What Makes a Better Binder for a DUF2147 Domain-Containing Protein

The target is a DUF2147 domain-containing protein from Maritimibacter.

Target sequence: MNTHFLKPLATVAALALSGGAAHADTGLSGTWRTATYNGDYAFVRFGPCSGKICGVVTRTFGPDGEIEGGSLGKTIVINMEPVGGGQFEGGRIRRPDTGQSAPLKLKVNGGTMTVSACLGPLCRNETWNRVQ

Starting binder sequence: QKKLRAESYLEFFEEMAKEALEFLKKILEELEEEEEGTPDGNDFFEFLDKFSEYYTDEQTEELKKMFKSMNQSERREFIKEMIKMLEEFLQ

Structure prediction before any mutation:
Amino acid sequence: MNTHFLKPLATVAALALSGGAAHADTGLSGTWRTATYNGDYAFVRFGPCSGKICGVVTRTFGPDGEIEGGSLGKTIVINMEPVGGGQFEGGRIRRPDTGQSAPLKLKVNGGTMTVSACLGPLCRNETWNRVQ
Amino acid sequence: QKKLRAESYLEFFEEMAKEALEFLKKILEELEEEEEGTPDGNDFFEFLDKFSEYYTDEQTEELKKMFKSMNQSERREFIKEMIKMLEEFLQ
């Protein structure tokens, strides 16, 4: 008759849950709020895709609150790869409706992320903020 | 049909690219004329100032240093390559 069998199982389950949360806090994974354009913004969730990292629009907002935007549920960032120092490269930001895209670089610094779309030396930079 | 917020980011970038393309074409025309004795082509620095919101300070400084180090033939080729990249994006 063992007297401690149930306690070890509960402890293992709690540790596994804690481990998952820690990884979400240190990198690109998780949900980010885009910069605002004409009063509009979105939440983008980053996670694994085909061995790389992709971003999917999970919520869309207009000036007066949440809306059902056309990108909702669509992948807008594809094929990001970590390159060290909180930096991610090799992927693209794309329009789901047209397929038009540009090379993308991301730099995560805690709760902020610099998002840079570049055509040669000409880049547009903006800041996205972590939501969760 | 509602605009998508990330699509608006690329749509805005597309409009900026059109403006930049027009400016760069004027720079190229002036660089092709400077071999006739015009002293310098600092119009590229004016380009960088006009579009400064699209560069970090580090990117701007690097581009200025690079352009200063180029001769006029190299400057023409650099501007042509920027034009080519923007035209390919916009087509």

Every structure and every binding effect described here is a computer prediction; none has been measured in a laboratory.

1. What happens if the starting design, which is the first current lead, takes two swaps: E7K in helix 1, turning a negative side chain positive, and F89L in helix 4, trading an aromatic ring for a smaller greasy chain? The pair is predicted to impair binding, so the current lead stays. Why is harder to say. The model cannot place either version on the target with confidence, so there are no trustworthy contacts at K7 or L89 to compare. The charge reversal and the lost ring are both candidates, and nothing here separates them.

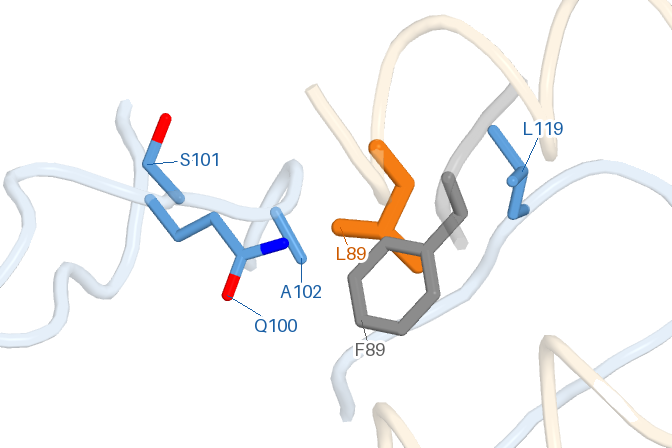
F89L in helix 4, old side chain gray and new one orange, with target residues Q100, S101, A102 and L119 in blue. Each close-up shows one of several predicted models, with close polar atoms joined by dashes; a bond that most other predictions lack is treated as absent in the text.

2. Suppose three positions in helix 1 change together: S8Q, Y9T and F12H. How does a longer polar chain at 8, with both aromatic rings replaced by more polar groups at 9 and 12, compare with the starting design? It is inferior by the score, and the starting design remains the current lead. Again neither version has a dependable placement, so the contacts cannot explain the drop. All we can say is that this stretch of the helix has become more polar, and that the three swaps share the result.

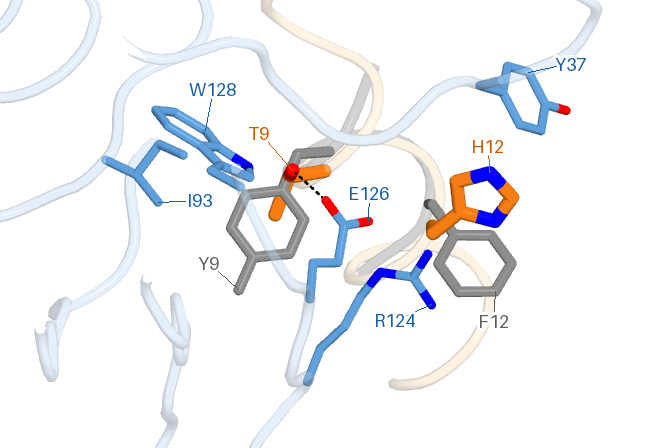
Y9T and F12H, with the old binder laid onto the new pose and target residues Y37, I93, R124, E126 and W128 drawn.

3. What about both ends of the chain at once? K2E reverses a charge in the opening loop, while L86H and F89S replace two greasy side chains in helix 4 with polar ones. The modelled interface deteriorates, and the current lead is kept. A helix face that gives up two greasy side chains may have less to offer a protein surface, but that is only an inference: the placement is still uncertain, and K2E changed at the same time.

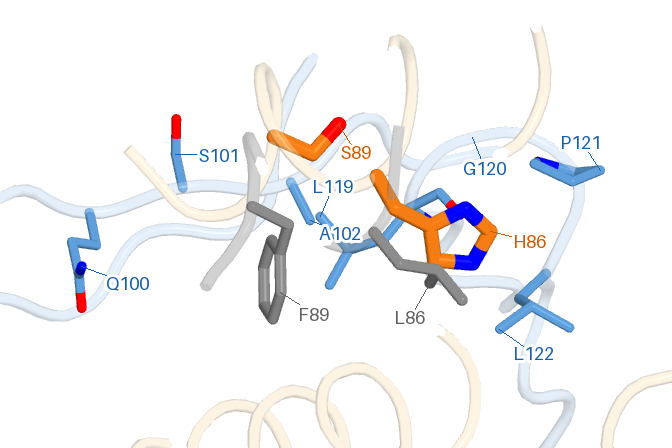
L86H and F89S in helix 4, with target residues Q100, S101, A102, L119, G120, P121 and L122 drawn.

4. Now a single swap, L10F in helix 1. Does an aromatic ring do a different job from leucine here? By the prediction, hardly: the design scores about level with the current lead, which is not replaced. Both side chains are greasy, and phenylalanine is the bulkier. Without a reliable pose for either version, we cannot tell whether position 10 even meets the target, so this near-tie says little about the site itself.

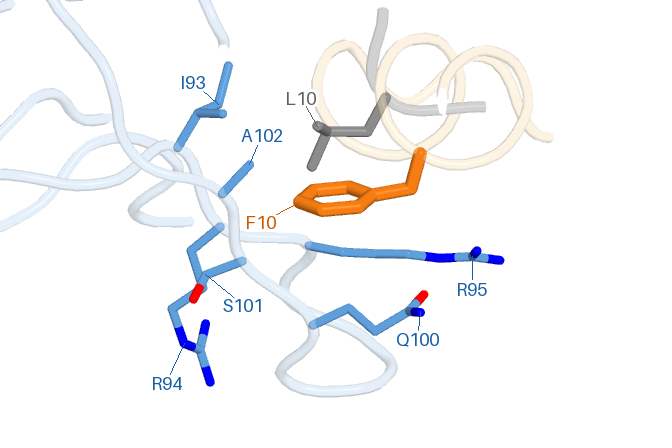
L10F in helix 1, with target residues I93, R94, R95, Q100, S101 and A102 drawn.

5. Can four swaps together shift the balance? L4N puts a polar group in the opening loop, Y9L removes a ring and its hydroxyl from helix 1, and M82V and F89V put smaller, branched side chains in helix 4. Predicted binding is roughly unchanged, and the starting design is still the current lead. The swaps may each do nothing, or they may offset one another. With no confident placement, the model gives no contacts that could decide between the two.

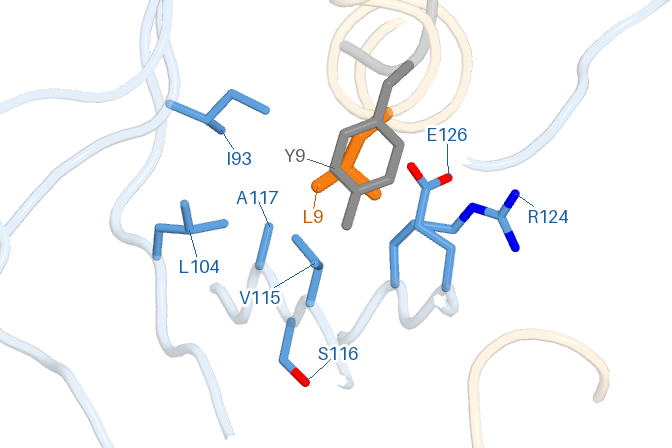
Y9L in helix 1, with target residues I93, L104, V115, S116, A117, R124 and E126 drawn.

6. What if R5F replaces a positive side chain near the start of helix 1 with an aromatic ring, while E14D shortens an acid further along the same helix? This design is predicted to improve binding and becomes the current lead. It also has readable contacts, which the previous lead lacked. F5 lies against the target's T34, A42, I76 and W128, and its backbone hydrogen-bonds to S71. D14 forms a salt bridge with the target's R95. A likely reason is that a greasy ring suits I76 and W128 better than a charged arginine would, but E14D arrived alongside it and shares the credit.

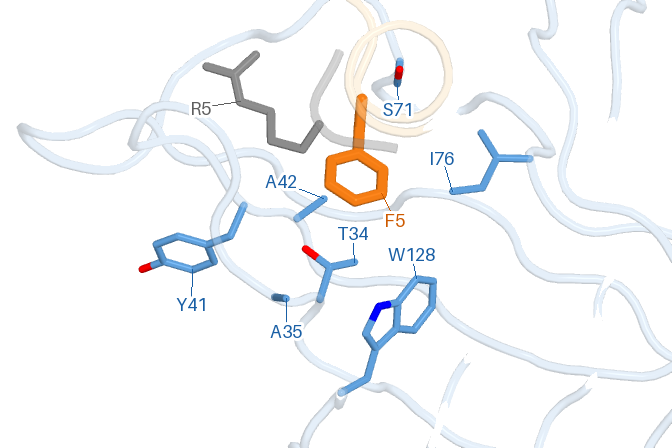
R5F in helix 1, with target residues T34, A35, Y41, A42, S71, I76 and W128 drawn.

7. Take L4H in the opening loop and F89P in helix 4. How does the new lead respond to a polar ring at one end and a proline at the other? Predicted binding falls heavily, and the current lead stands. Before the swaps, L4 rests on the target's G70, S71 and D97, while F89 covers Q100, S101 and L119 and its backbone hydrogen-bonds to Q100. Afterwards the model no longer gives a trustworthy placement. Proline has no backbone N-H and fits poorly inside a helix, so F89P may well contribute, though L4H cannot be cleared.

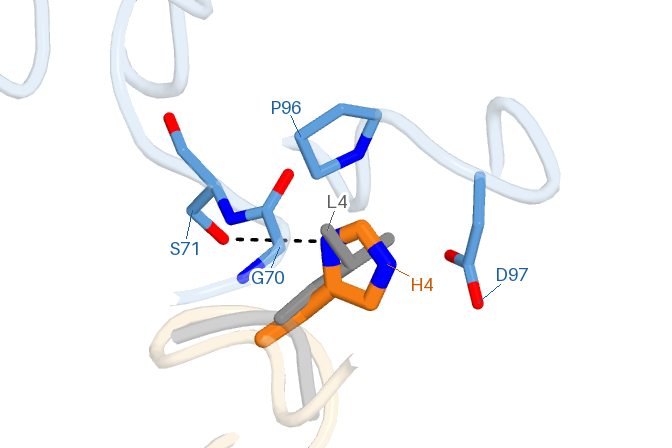
L4H in the opening loop, with target residues G70, S71, P96 and D97 drawn.

8. What does one slightly larger side chain do? A17V, in helix 1, is the only swap. The design is inferior by the score, and the current lead is retained. Locally the change looks helpful: A17 only grazes the target's L122, while V17 makes fuller contact with it. Elsewhere, however, the backbone hydrogen bonds from F5 to S71 and from E7 to R95 disappear, as does L10's contact with I93. Perhaps the added bulk nudges the helix, costing more than the valine gains.

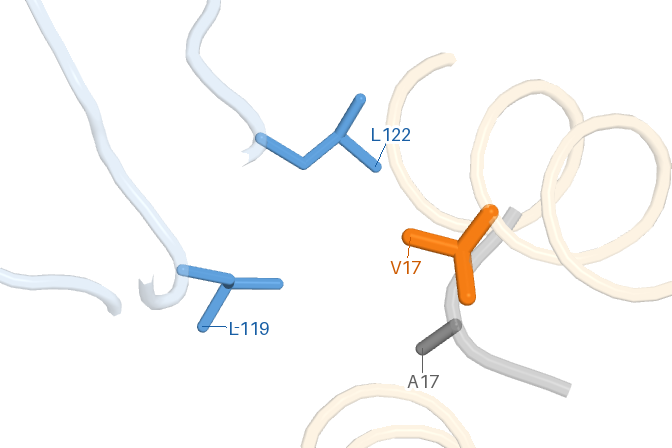
A17V in helix 1, with target residues L119 and L122 drawn.

9. Consider four swaps: K2H in the opening loop, Y9L and F12E in helix 1, and S52A in a later loop. What do they do as a set? They are predicted to boost binding, and all four are carried forward in the new current lead. K2 scarcely meets G70, whereas H2 hydrogen-bonds to the target's D40 and also touches I67. L9 keeps Y9's contacts with I93, A117 and R124 but gives up E126 and a hydrogen bond to R124's backbone. F12 sits against C123 and R124; E12 forms a salt bridge with R124. Position 52 has no steady contact either way. Opposite charges at E12 and R124 offer a plausible reason, though the gain belongs to the group.

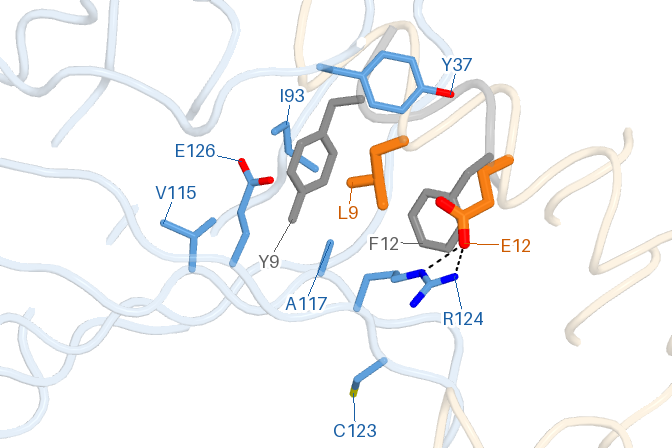
Y9L and F12E in helix 1, with target residues Y37, I93, V115, A117, C123, R124 and E126 drawn.

10. Does valine at 17 behave differently in this new setting, if E7D shortens a nearby acid in the same helix? Predicted binding diminishes, and the current lead stays. E7 hydrogen-bonds to the target's S71 and lies along R95. D7 gains a salt bridge with R95 but loses S71, and like E7 it sits near the target's D97, a like charge. V17 does no more than graze L119. The shorter acid may simply fail to reach S71, but the design also loses contacts made by L10 and E11, and the two swaps cannot be separated.

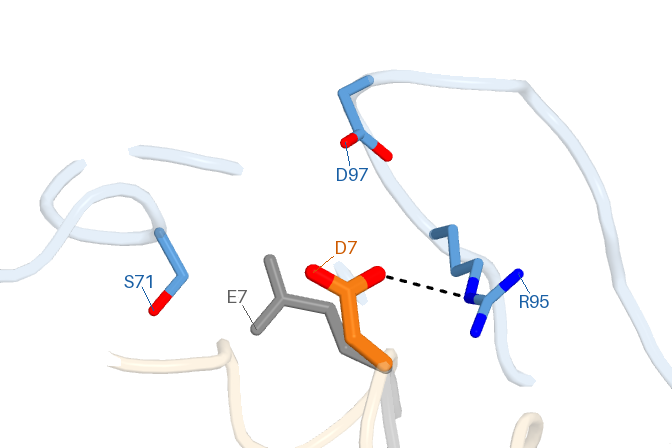
E7D in helix 1, with target residues S71, R95 and D97 drawn.

11. L10F returns, now with F51Y in helix 2 and M85E in helix 4. With a confident pose to judge by, is the larger ring at 10 an asset? The modelled interface deteriorates, and the lead is unchanged. F10 in fact touches more of the target than L10 does, adding I93, Q100 and A102 to R94, R95 and S101. Y51 also rests more firmly on L122, and E85 still meets G120. Yet A6 loses I76 and I93, and E11 loses R95. The bulkier ring may be displacing its neighbours, which would make a longer contact list a poor guide.

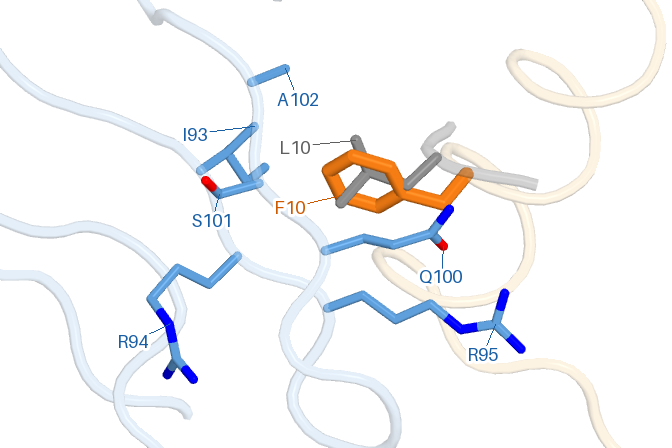
L10F in helix 1, with target residues I93, R94, R95, Q100, S101 and A102 drawn.

12. What of L4F in the opening loop, S8N in helix 1 and L48F in helix 2, tried together? The design is superior by the score, so all three swaps are kept in a new current lead. L4 touches A42, T60 and S71; F4 instead covers D40, Y41, T60, I67 and G69. N8 meets Y37 just as S8 did, and position 48 has no steady contact before or after. F5 also gains T34, A35 and Y37. A broad aromatic ring beside Y41 and I67 is a reasonable explanation, though not an isolated one.

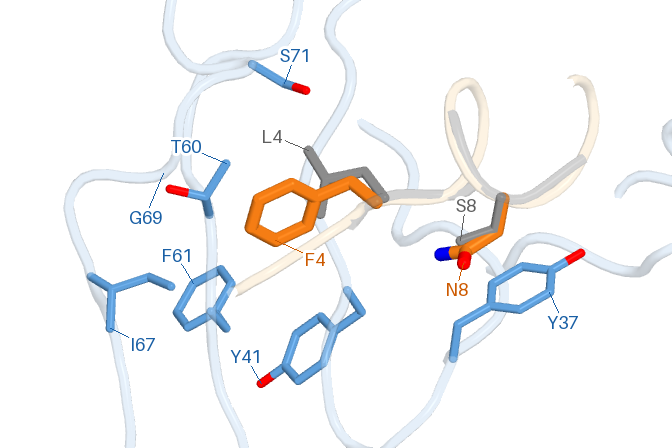
L4F and S8N, with target residues Y37, Y41, T60, F61, I67, G69 and S71 drawn.

13. How does the lead take four modest-looking swaps: H2N in the opening loop, A6L and D14E in helix 1, and E81D in helix 4? Predicted binding drops by a wide margin, and none is adopted. N2 loses the hydrogen bond to D40 and only skims G69, G70 and S71. L6 keeps A6's contacts with I76, I93 and R95, but E14 swaps a hydrogen bond with Q100 for a glancing touch. F5 loses Y37, I93 and V115. Leucine's extra size at 6 may crowd nearby F5, but the other swaps could share the blame. Position 81 touches nothing steadily.

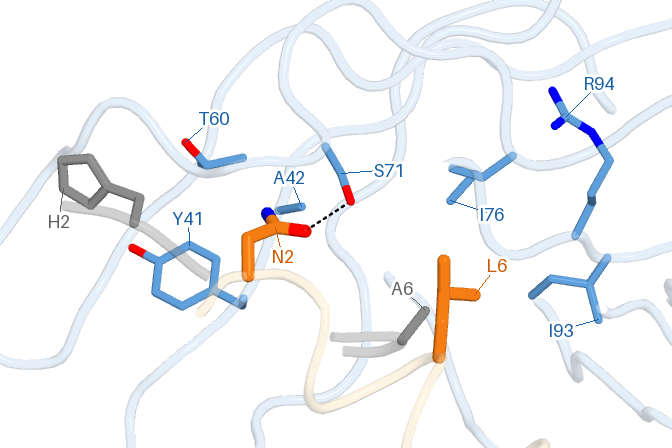
H2N and A6L, with target residues Y41, A42, T60, S71, I76, I93 and R94 drawn.

14. What does a tyrosine hydroxyl contribute at position 55, in a loop? Y55L removes it along with the ring, and nothing else changes. The swap is predicted to improve binding, and L55 enters the current lead. Both side chains rest on the target's P121 and L122, and F47 even loses its contact with L122, so the contact list does not account for the gain. Leucine may simply be the better greasy match for these two neighbours.

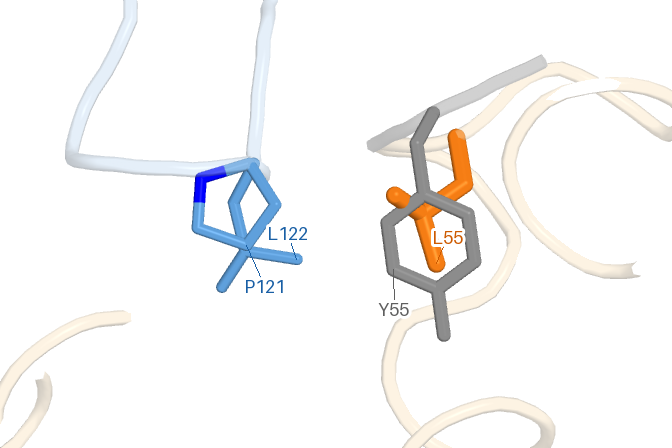
Y55L in a loop, with target residues P121 and L122 drawn.

15. Could an acid at 6 and a ring at 12 serve helix 1, with a reshaped greasy chain in helix 4? The swaps are A6D, E12Y and L86I. The design is far inferior by the score, and the lead holds. D6 gains a hydrogen bond with S71 but loses I93 and R95. Y12 still lies on R124 without the salt bridge E12 made, and E53 loses its own salt bridge to R124 as well. I86 meets L119 as L86 did. Losing negative charge beside R124 is a likely part of the cost, with A6D a possible partner.

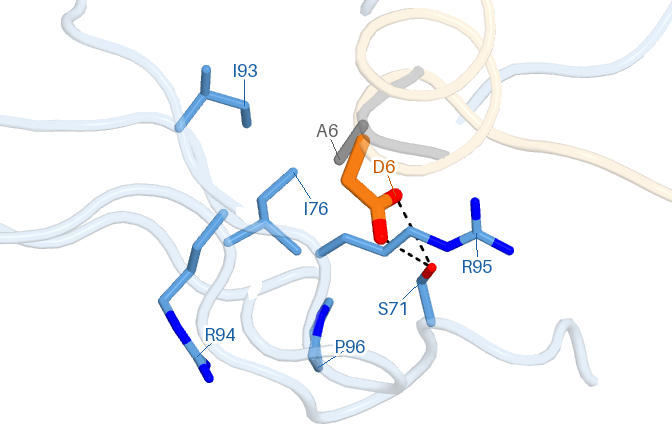
A6D in helix 1, with target residues S71, I76, I93, R94, R95 and P96 drawn.

16. Next, Y54E puts an acid in the loop just before L55, and F78Y adds a hydroxyl in helix 4. What follows? The modelled interface deteriorates sharply, and the current lead is kept. Y54 touches L122 and C123 and shares a backbone-to-backbone hydrogen bond with C123. E54 keeps C123 and hydrogen-bonds to N125, but loses L122 and that backbone link. Y78 just reaches P121. The whole binder also shifts on the target. A charged chain is probably a poorer partner for L122 than a ring, but F78Y came along too.

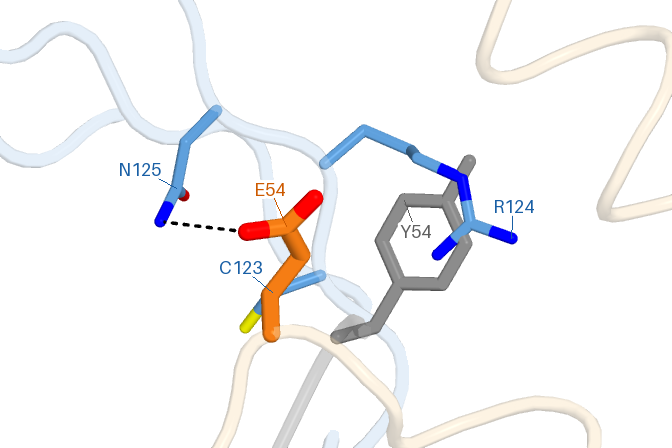
Y54E in a loop, with the old binder laid onto the new pose and target residues C123, R124 and N125 drawn.

17. Does the very first residue matter? Q1N, in the opening loop, shortens a polar side chain and is the only swap. Predicted binding is essentially level, and the lead is not replaced. Neither Q1 nor N1 has a steady contact with the target. A small change in an exposed polar chain that touches nothing would be expected to do little.

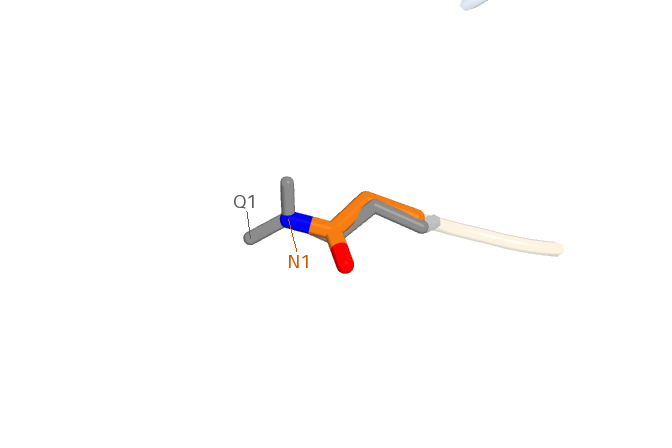
Q1N in the opening loop, where no target residue is close enough to be drawn.

18. What if L10F and Y54E are combined, one in helix 1 and the other in the loop before L55? Predicted binding is greatly diminished, and the lead survives unchanged. F10 picks up I93, Q100 and A102 but drops R94, while A6 loses I76 and I93. E54 now lies on R124, an opposite charge, yet it has given up L122, C123 and the backbone hydrogen bond. The attraction to R124 apparently does not repay those losses, though the share due to each swap is unknown.

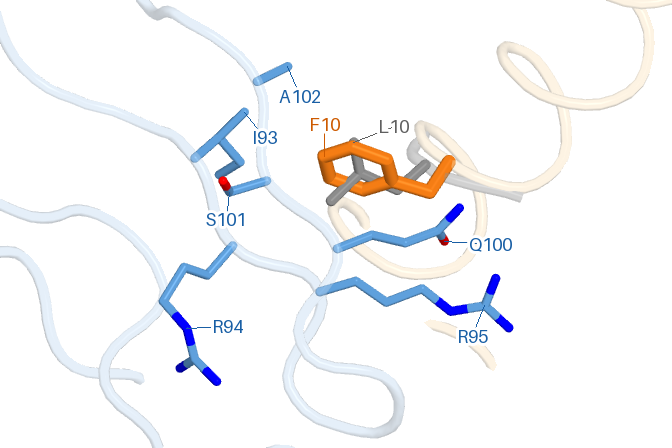
L10F in helix 1, with target residues I93, R94, R95, Q100, S101 and A102 drawn.

19. Finally, H2K in the opening loop, E7D and L10F in helix 1, and M85E in helix 4: how do these four fare together? They are predicted to impair binding severely, and the current lead stays in place. K2 loses D40 and I67 and barely reaches G70. D7 gains a salt bridge with R95, again close to D97. F10 spreads over more residues than L10, and E85 hydrogen-bonds to G120's backbone but no longer covers L119. F5 meanwhile loses A35, Y37 and V115. New polar links seem not to compensate for lost packing, but four swaps share the result.

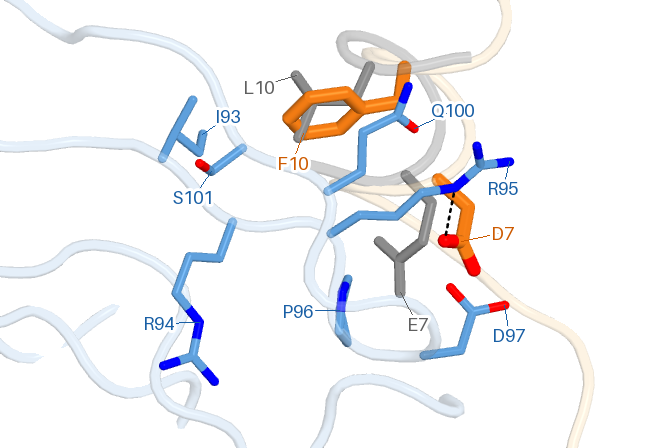
E7D and L10F in helix 1, with target residues I93, R94, R95, P96, D97, Q100 and S101 drawn.

The best design overall is therefore the lead that gained Y55L, and it is predicted to be far superior to the starting design, with a confident modelled interface.

Final binder sequence: QHKFFAENLLEEFDEMAKEALEFLKKILEELEEEEEGTPDGNDFFEFFDKFAEYLTDEQTEELKKMFKSMNQSERREFIKEMIKMLEEFLQ

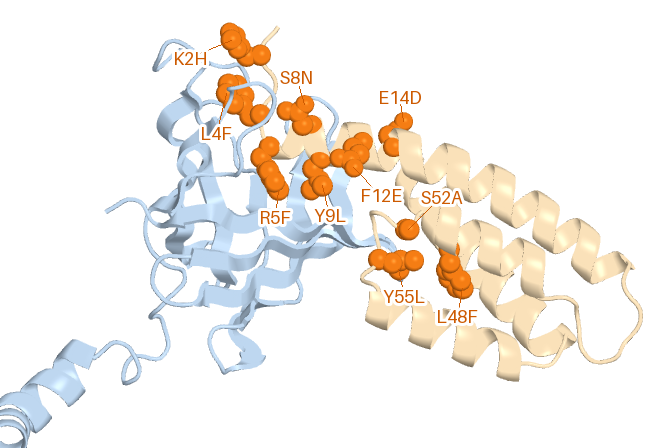
The whole final complex, target pale blue and binder pale orange, with the side chains that differ from the start shown as orange spheres.

So what does this target want from a binder? The predictions favor a greasy first helix edged with acids. F5 lies among Y37, I93, V115 and W128, with L9, L10 and F13 further along. Aromatic F4 suits the patch around Y41 and I67, and H2 suits D40; N2 and K2 both lose that hydrogen bond, though always in company. Acids belong near the target's arginines: E11 by R95, and E12 and E53 by R124. Small alanines look best at 6 and 17, where every larger side chain tried comes with a poorer prediction, though only A17V was tested alone. In the loop, Y54 and especially L55, the one gain isolated to a single swap, suit the greasy stretch around L122. In helix 4, M85, L86 and F89 cover L119 and its neighbours. The predictions advise against an acid at 54, proline at 89, and extra bulk at 10 merely to lengthen the contact list: L10F is neutral alone, before any confident pose exists, and appears only in poorer designs afterwards.